Engineer: The target is HspR, the heat shock protein transcriptional repressor from Campylobacter.

Target sequence: MSQKVEYLISAVAKMFDIHPQTLRQYEKEGLVEPSRSDGKMRLYSAEDIERVREVLRLTRQMGVNLAGAKLILELQSKISYYESLLKEKPSKNALVKSAKYEIVFLDSKNKP

Starting nanobody, numbered sequentially along the chain: EVQLVESGGGLVQAGGSLRLSCVASGITISNDDLAWYRQPPGNERDWVATIDDTGPNYADSVKGRFTVSRDNAKNTLYLQMNSLEPEDTATYYCWDISHDIWGQGTLVTVSS

Co-folded model of the target and the binder:
């Protein structure tokens, strides 16, 4: 078990060269959910840092608005979850190995 | 040029009250996460209270006796301290967590 490093909002703001209020807006939109240390202050985990990084990539580099960024993050999380399930159960064929662009169902069992 | 200046400290008898002020200059603190910390003589800084957009939070040792508030028109953070006890004796610091700026501190001495 490794020691977790957590960051203050000011440290994260400096890390990405953004205003602290940008991070607060991300929280209001549900894009990042920093924890609280016994109600004292917001603490950002390594996971939170990566979410902020991805939001910045989607919004600033790709021009996605915040609503779209939230949807993309939710879909990416769902895809990652299903991919982890596939790795735990060795695939019998390519239909279980879904591509990142589509999910293919095995309907050939019902051959005419 | 950016600074926080605490005031309102002094000597008070147990059971008394004081109101501390923290005036910001060079920044606007109205949307920031703000905190009060205190450093008892010979000890490390202890958290006292935080105020942000979700409202105030307090250390257990001061709940019901201390109230944190802000006056956006005066760009000032307050700490109302009631029912003071000798263990409240400390240098009190304000902290703008969002910008990572500390005040210089104001000494509170509570005599029995």
């Amino acid at each position: 078990m490794s020691q977790k490093v957590e960051y203050l909002i000011s440290a994260v703001a400096k890390m990405f060269d953004i205003h602290p209020q940008t991070l607060r807006q991300y929280e209001k939109e549900g894009l990042v959910e920093p924890s609280r240390s016994d109600g004292k202050m917001r603490l950002y985990s390594a996971e939170d840092i990566e979410r902020v990084r991805e939001v910045l990539r989607l919004t600033r580099q790709m021009g996605v608005n915040l609503a779209g960024a939230k949807l993309i993050l939710e879909l990416q999380s769902k895809i990652s979850y299903y991919e982890s399930l596939l790795k735990e159960k060795p695939s019998k064929n390519a239909l279980v190995k879904s591509a990142k662009y589509e999910i293919v169902f095995l309907d050939s069992k019902n051959k005419p | 040029e950016v600074q926080l200046v605490e005031s309102g400290g002094g000597l008070v008898q147990a059971g008394g009250s004081l109101r501390l002020s923290c005036v910001a200059s060079g920044i606007t603190i109205s949307n920031d996460d703000l905190a009060w910390y205190r450093q008892p003589p010979g000890n490390e800084r202890d958290w006292v209270a935080t105020i942000d957009d979700t409202g105030p939070n307090y250390a257990d040792s001061v709940k019901g006796r201390f109230t944190v508030s802000r006056d956006n028109a005066k760009n000032t953070l307050y700490l109302q301290m009631n029912s003071l006890e000798p263990e409240d004796t400390a240098t009190y610091y304000c902290w703008d967590i969002s910008h990572d700026i500390w005040g210089q501190g104001t000494l509170v001495t509570v005599s029995s």

Analyst: All structures and binding effects here are computational predictions rather than laboratory measurements.

Engineer: With Asp53Leu in CDR2, would the binder hold the target more firmly?

Analyst: No, the prediction is less firmly. Binder Asp53 forms salt bridges with target Arg24 and Arg42, which an uncharged leucine cannot make. That probably explains the loss, but this candidate cannot be placed reliably on the target, so its contacts are unknown. The starting design remains our reference, the best so far.

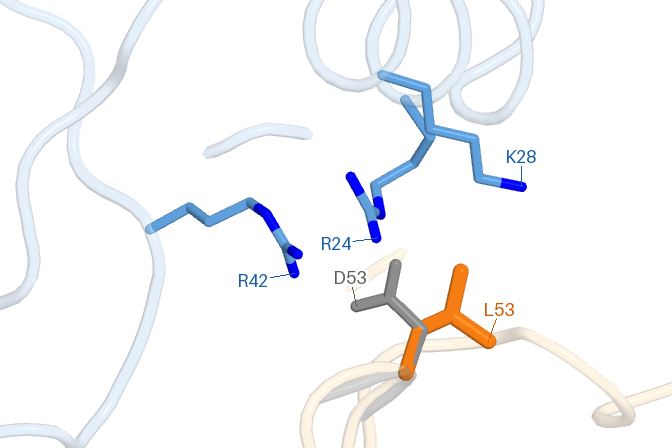
Asp53Leu laid onto the earlier pose near target Arg24, Lys28 and Arg42, with the old side chain gray, the new one orange and target residues blue. Here and below, any dashes link polar atoms that lie close in one sampled model; some don't hold up in repeat predictions, and the text doesn't count them.

Engineer: Predict the consequence of Thr54Arg, also in CDR2, for target engagement.

Analyst: Probably stronger engagement. The threonine only grazes target Arg36, whereas the longer arginine lies against it and forms a salt bridge with target Glu27. These gains seem to outweigh the costs: the arginine sits near positive target Arg42, binder Asp53 comes near negative target Glu27, and binder Asp52 loses its bridge to target Arg42. This candidate becomes the reference.

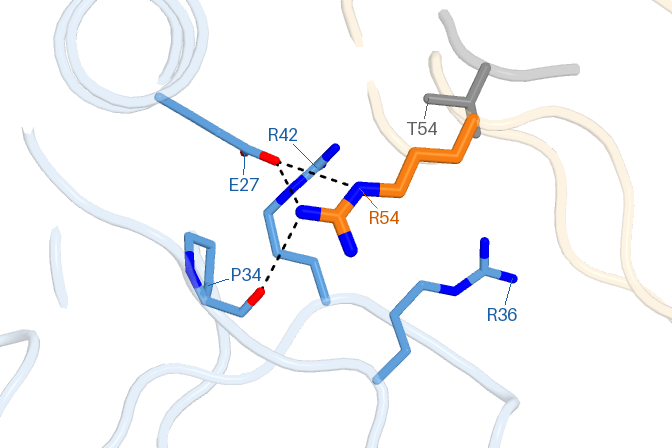
Thr54Arg with target Glu27, Pro34, Arg36 and Arg42.

Engineer: Would Asp33Gln in CDR1 compromise the binder's hold?

Analyst: Yes, it is predicted to. Binder Asp33 pairs with target Arg24 and Arg42. Glutamine instead hydrogen-bonds to the backbone of target Lys40 and Arg42 and rests on target Met41, while binder Thr50 loses its bond to that lysine's backbone. Neutral contacts apparently do not replace a negative charge between arginines, so the aspartate stays.

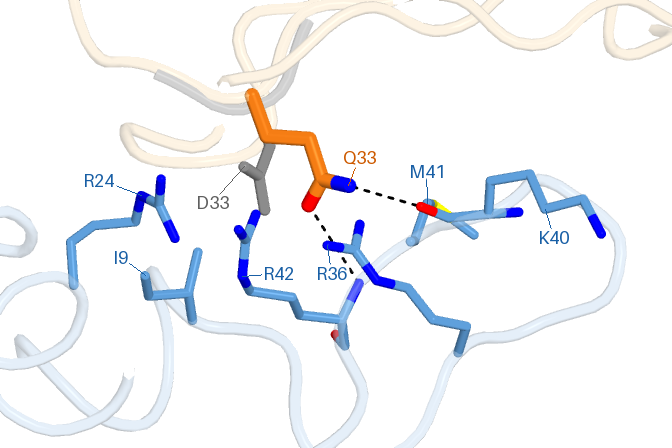
Asp33Gln with target Arg24, Lys40, Met41 and Arg42.

Engineer: Will Gly55Gln in CDR2 let the binder engage more strongly?

Analyst: Yes, more strongly in the model, and the mutation is carried forward. The glycine brushes target Arg36, and the glutamine has no consistent partner in this candidate, so the contacts do not explain the gain.

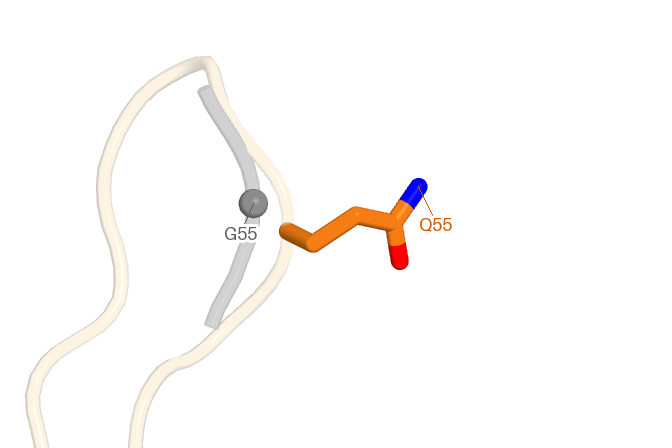
Gly55Gln, with no target residue close enough to be drawn.

Engineer: True or false: relative to the reference, Asp32Asn + Ser98Asp + His99Phe would favor binding.

Analyst: True, as predicted, and all three enter the reference. In CDR3, Asp98 keeps the serine's contact with target Pro20 and adds a salt bridge to target Arg24, which binder Asp53 gives up. Binder Phe99 settles against target His19 and Pro20, which the histidine only skims. Position 32 in CDR1 stays marginal near target Gln21. Both charge pairing and ring packing plausibly help, but the mutations come together, so none can take the credit.

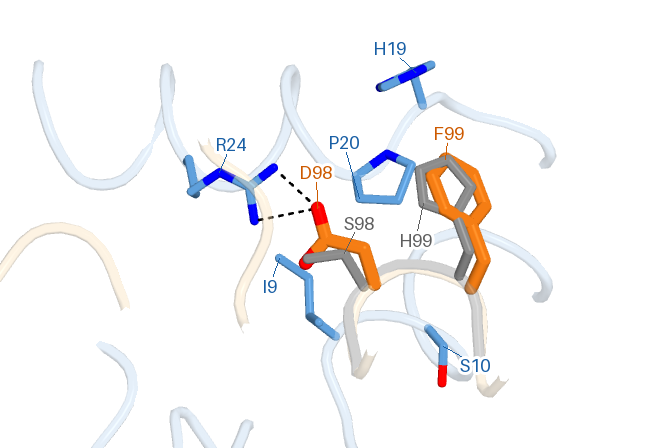
Ser98Asp + His99Phe with target Ile9, Ser10, His19, Pro20 and Arg24.

Engineer: Does Asn57Tyr in CDR2 hurt binding?

Analyst: Yes, it hurts predicted binding and is dropped. The asparagine hydrogen-bonds to the backbone of target Gly39, while tyrosine leans on target Lys40 instead. Binder Thr50 shifts its backbone bond from target Lys40 to Gly39, and binder Asp53 loses a bridge to target Arg36. A bulky ring may disturb the polar fit along this target loop.

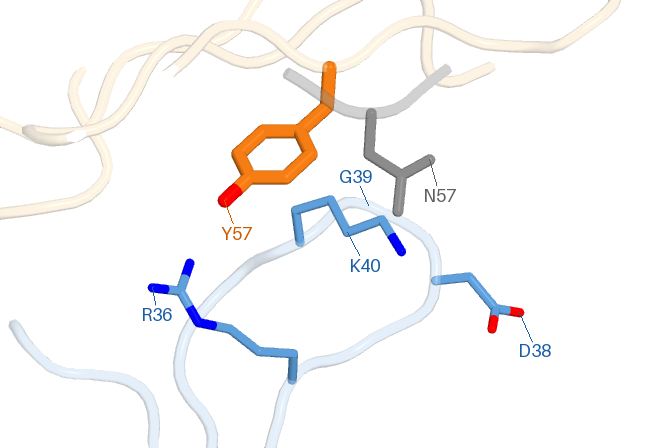
Asn57Tyr with target Arg36, Asp38, Gly39 and Lys40.

Engineer: If the binder carried Thr50Asn in CDR2, would it hold on more firmly?

Analyst: No, the computed hold is far weaker, so threonine stays. Both side chains rest on target Lys40 and hydrogen-bond to its backbone, which leaves the drop unexplained by contacts. Threonine's compact, branched shape may matter.

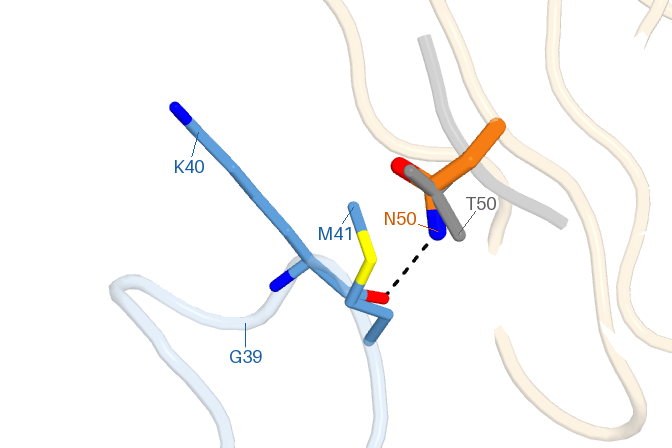
Thr50Asn with target Gly39, Lys40 and Met41.

Engineer: What do you predict for engagement with Ile29Leu + Asn32Asp + Asp98Leu?

Analyst: Probably much weaker engagement, and the reference stands. In CDR1, position 29 has no regular target contact either way, and Asp32 gains a hydrogen bond to target Gln21. In CDR3, Leu98 lies against target Ile9, Pro20 and Arg24 but lacks the salt bridge. Binder Thr50 also lets go of target Lys40, and binder Asp53 of target Arg36. The damage cannot be assigned to one mutation.

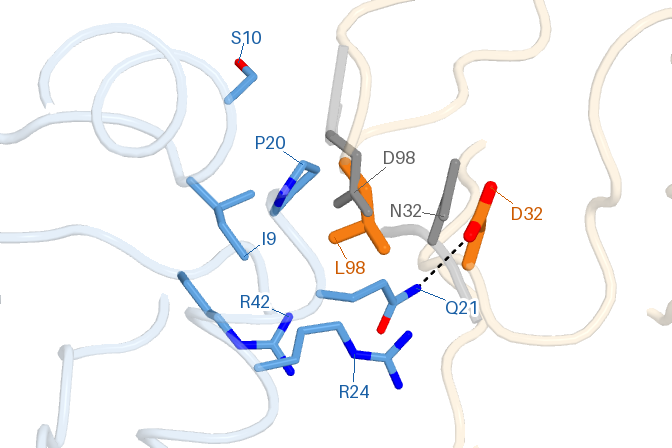
Asn32Asp + Asp98Leu with target Ile9, Pro20, Gln21 and Arg24.

Engineer: Is Asn31Leu in CDR1 likely to compromise the hold?

Analyst: Yes, the modelled hold loosens, so asparagine is kept. The backbone of binder Asn31 hydrogen-bonds to target Arg24. With leucine, that bond gives way to packing against target Gln21, and binder Ile97 loses its contacts with target Ser10 and Met41. The side chain may influence how the loop presents its backbone.

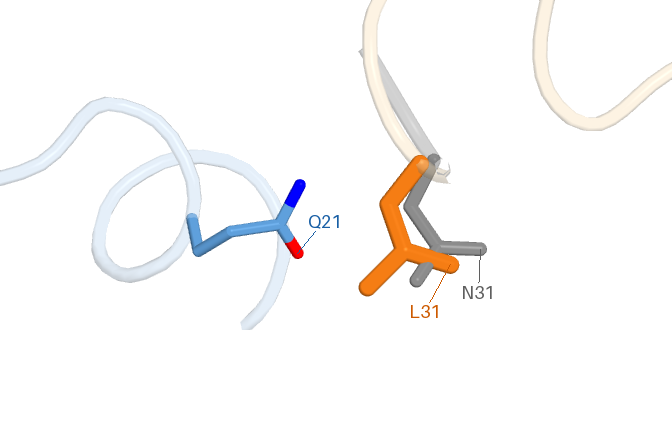
Asn31Leu with target Gln21.

Engineer: Will Asp100Phe in CDR3 make the binder engage more strongly?

Analyst: No, far less strongly by prediction, and it is set aside. The aspartate hardly reaches target Ser10, while phenylalanine packs against target Leu8. However, binder Asp33 and Asp53 lose their bridges to target Arg24 and Arg36 respectively, and binder Thr50 loses its bond to target Lys40. The hydrophobic contact seems to come at the expense of polar ones elsewhere.

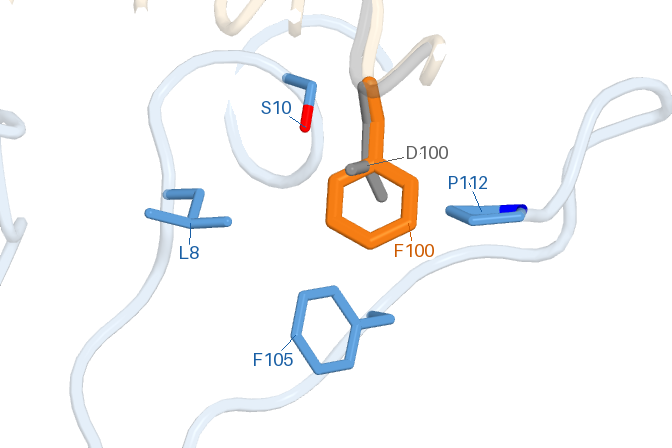
Asp100Phe, with the old binder laid onto the new pose, near target Leu8, Ser10, Phe105 and Pro112.

Engineer: True or false: Asn31Gln + Ile97Leu + Asp98Tyr would favor binding over the reference.

Analyst: False; it is expected to disfavor binding heavily, and none is kept. The backbone bond from binder position 31 moves from target Arg24 to Gln21. In CDR3, Leu97 still meets target Met41 but loses the backbone bond to target Ser10. Binder Tyr98 covers target Ile9, Pro20, Gln21 and Arg24, with a hydrogen bond replacing the salt bridge. That arginine also swaps binder Asp33 for Asp53. This reshuffling may be costly, though no single cause is isolated.

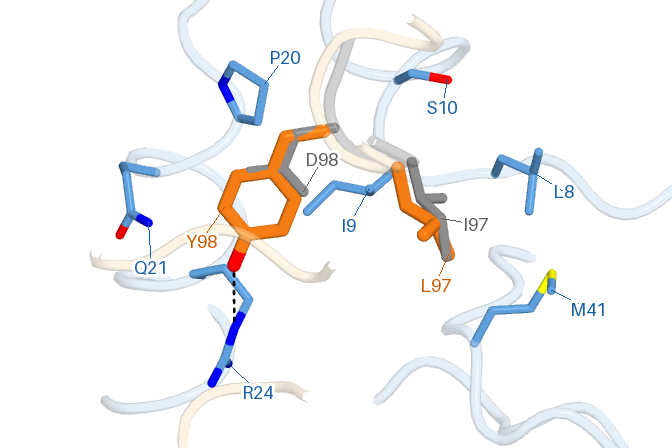
Ile97Leu + Asp98Tyr with target Ile9, Ser10, Pro20, Gln21, Arg24 and Met41.

Engineer: Does Asn31Asp + Arg54Glu + Asp98Leu hurt binding?

Analyst: Yes, predicted binding suffers badly, so the reference is unchanged. Binder Asp31 bonds through its backbone to target Gln21 instead of Arg24. Binder Glu54 finds no stable partner, whereas the reference's arginine lies along target Arg36. Binder Leu98 again trades the bridge to target Arg24 for broader packing, and binder Thr50 leaves target Lys40. With all three loops altered, the blame cannot be divided.

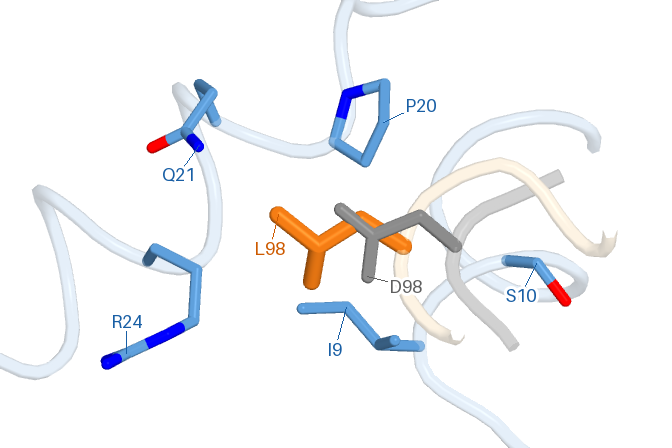
Asp98Leu with target Ile9, Ser10, Pro20, Gln21 and Arg24.

Engineer: Given Asp98Met alone, would the binder hold more firmly?

Analyst: No, about as firmly in the prediction, and aspartate stays. Methionine gives up the salt bridge but spreads across target Ile9, Pro20, Gln21 and Arg24, while binder Asn31 and Asn32 gain hydrogen bonds to target Gln21. These contacts apparently compensate, so losing this charge is unlikely to be the whole explanation for the three combinations that replace it.

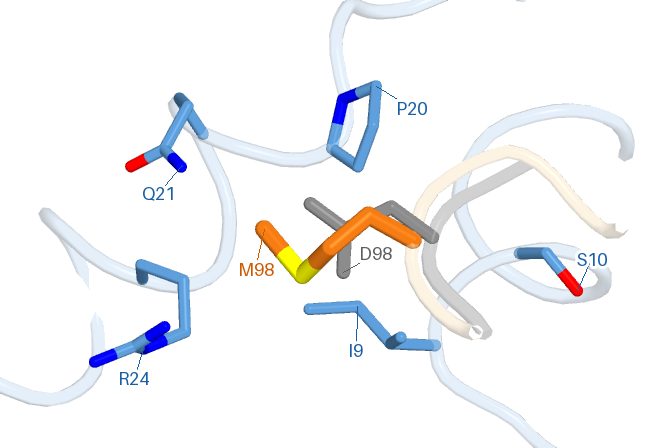
Asp98Met with target Ile9, Ser10, Pro20, Gln21 and Arg24.

Engineer: Predict what Asn31Trp does to engagement.

Analyst: Engagement is expected to be much weaker, and the mutation is dropped. The CDR1 backbone bond to target Arg24 disappears, and the large ring only skirts target Gln21 and Arg24. Every replacement of binder Asn31 so far loses that bond, suggesting that asparagine supports the loop shape it requires.

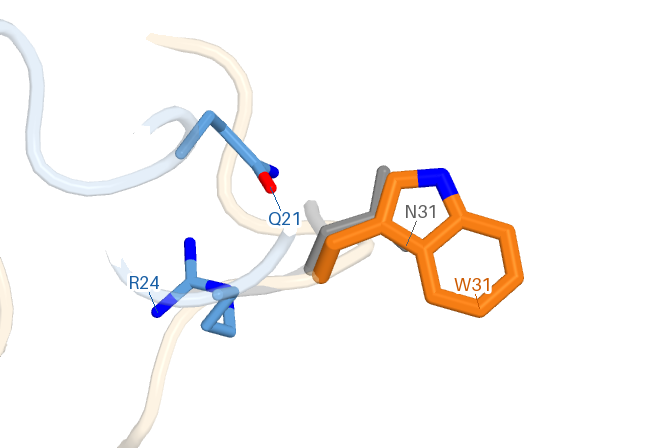
Asn31Trp with target Gln21 and Arg24.

Engineer: Would Pro56Thr in CDR2 compromise the hold?

Analyst: Unlikely; the predicted hold tightens, making this the reference. Neither residue keeps contact with the target, so the effect looks indirect. Binder Thr50, Asp53 and Arg54 gain packing against target Met41, Arg24 and Glu27 respectively. Meanwhile binder Asp53 and Arg54 release target Arg36, and binder Asn57 loses its bond to target Gly39. Removing proline's backbone constraint may let the loop settle differently.

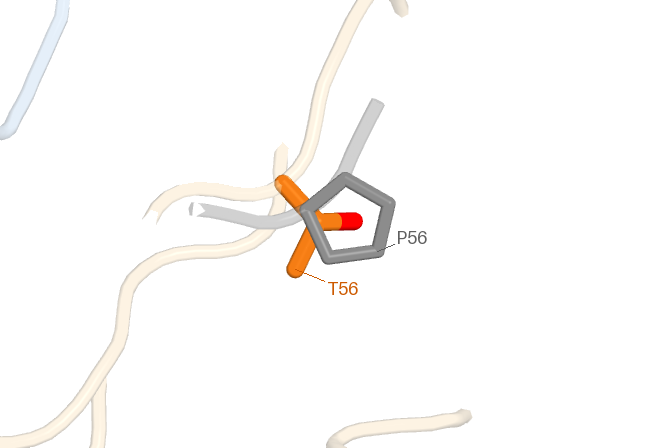
Pro56Thr, with no target residue near enough to be drawn.

Engineer: Will Asp33Ser in CDR1 give stronger engagement?

Analyst: No, computed engagement is far weaker, and aspartate is retained. Serine scarcely reaches target Arg42, and the bridges to it and to target Arg24 vanish. Binder Asn31 and Thr50 also lose their hydrogen bonds. Together with the glutamine result, this suggests the site needs a negative charge.

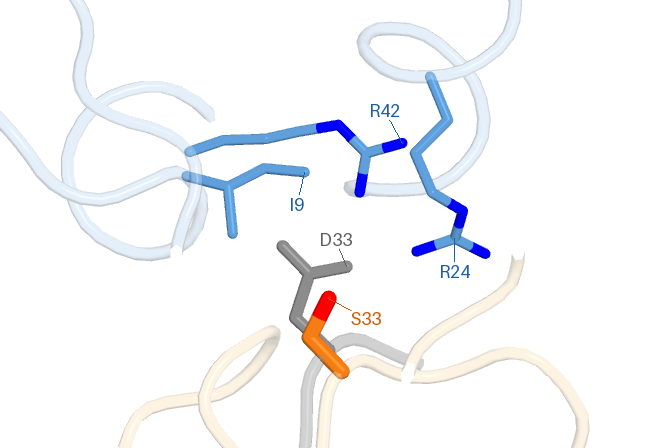
Asp33Ser with target Ile9, Arg24 and Arg42.

Engineer: True or false: Ser30Asn + Arg54Tyr + Asp100Ala would favor binding.

Analyst: False; the prediction strongly disfavors it, and the reference holds. Binder Tyr54 rests on target Arg36 and forfeits the arginine's bridge to target Glu27. Position 30 in CDR1 loses a faint contact with target Gln21, while position 100 in CDR3 stays marginal beside target Ser10. Binder Thr50 also loses its backbone bond to target Lys40. The missing bridge is a plausible contributor, but it is not isolated here.

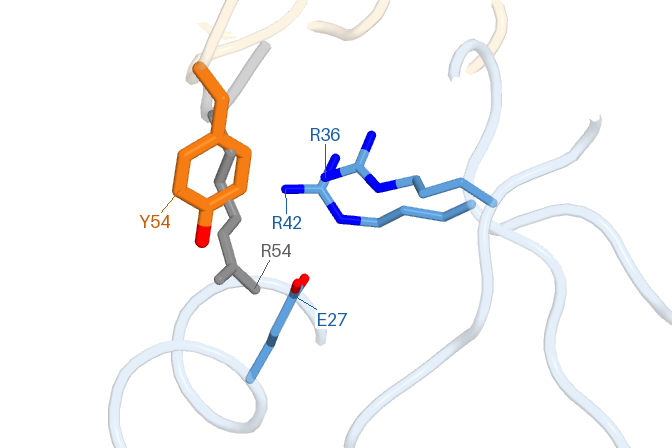
Arg54Tyr with target Glu27, Arg36 and Arg42.

Engineer: Does Phe99Leu in CDR3 hurt binding?

Analyst: Yes, severely in the model, so phenylalanine stays. Its ring lies against target His19 and Pro20, whereas leucine merely brushes target Ser10 and Pro20. Binder Thr50 and Asp53 lose packing too. A broad, nonpolar aromatic face appears to suit these target rings better than a branched chain does.

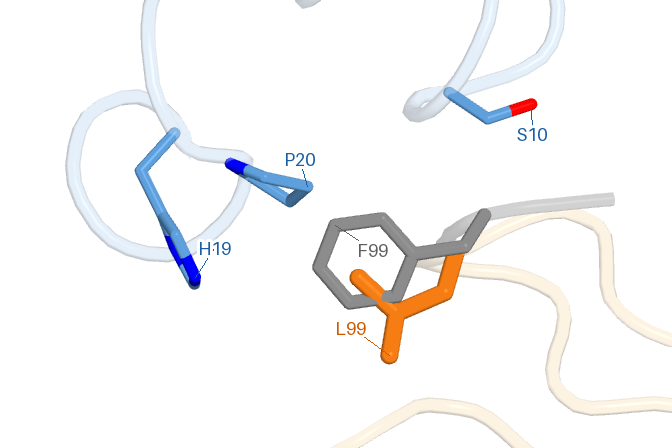
Phe99Leu with target Ser10, His19 and Pro20.

Engineer: With Asp33Glu + Thr50Leu + Arg54Thr, would the binder hold on more firmly?

Analyst: No, less firmly by prediction, and it is not adopted. Binder Glu33 keeps the charge but bridges target Arg36 and Arg42 instead of Arg24 and Arg42. Binder Leu50 preserves packing with target Lys40 and Met41 but has no hydroxyl for the backbone bond. Binder Thr54 loses the bridge to target Glu27, and binder Gln55 and Asn57 lose hydrogen bonds to target Arg36 and Lys40 respectively. Any of these changes could contribute.

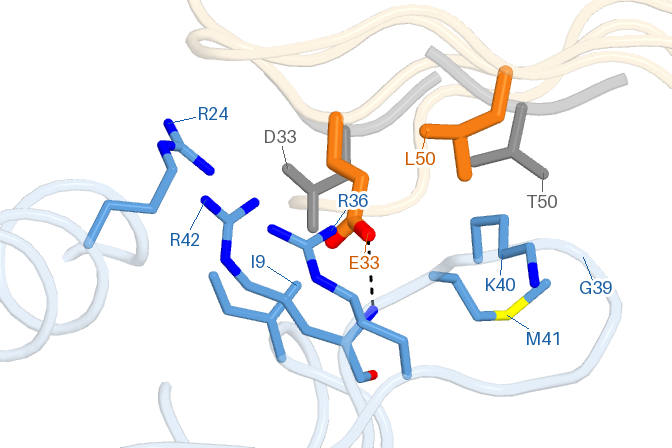
Asp33Glu + Thr50Leu with target Arg24, Arg36, Lys40, Met41 and Arg42.

Engineer: Which design is best overall?

Analyst: The one carrying Asp32Asn + Thr54Arg + Gly55Gln + Pro56Thr + Ser98Asp + His99Phe. It is predicted to bind far better than the start, with a confidently modelled interface.

Final sequence: EVQLVESGGGLVQAGGSLRLSCVASGITISNNDLAWYRQPPGNERDWVATIDDRQTNYADSVKGRFTVSRDNAKNTLYLQMNSLEPEDTATYYCWDIDFDIWGQGTLVTVSS

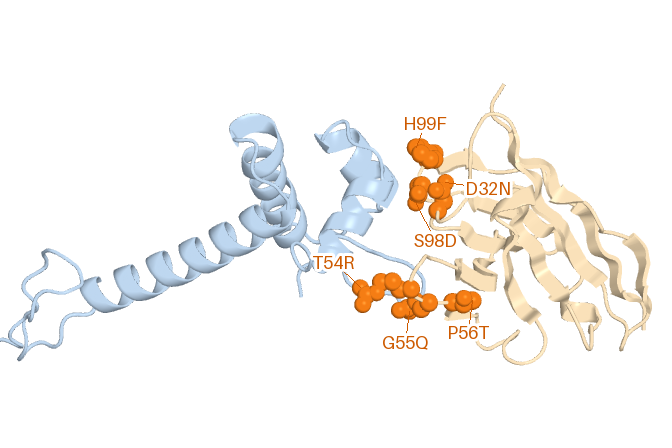
The whole final complex, with the target pale blue, the binder pale orange and side chains that differ from the start as orange spheres.

Engineer: What does this target want from a binder?

Analyst: The predictions favor acids facing its arginines: binder Asp33 with target Arg24 and Arg42, binder Asp53 with target Arg42, and binder Asp52 with target Arg36. They also favor a long, positive Arg54 on the binder, able to reach target Glu27, followed by Gln55 beside target Arg36 and Thr56 in place of proline. Along the target's Lys40 backbone they prefer small polar binder residues, Thr50 and Asn57, and in CDR1 they prefer Asn31, whose backbone meets target Arg24.

In CDR3, they favor aromatic Phe99 against target His19 and Pro20, while position 98 accepts either aspartate's salt bridge or methionine's packing. Binder Trp95 and Ile97 cover the hydrophobic patch of target Leu8 and Met41, though neither is varied alone.

The predictions argue against neutralizing binder positions 33 or 53, putting asparagine at 50 or leucine at 99, and adding bulky hydrophobic groups at 31, 57 or 100. At those last three positions, any packing gained comes with lost polar contacts and weaker predicted binding.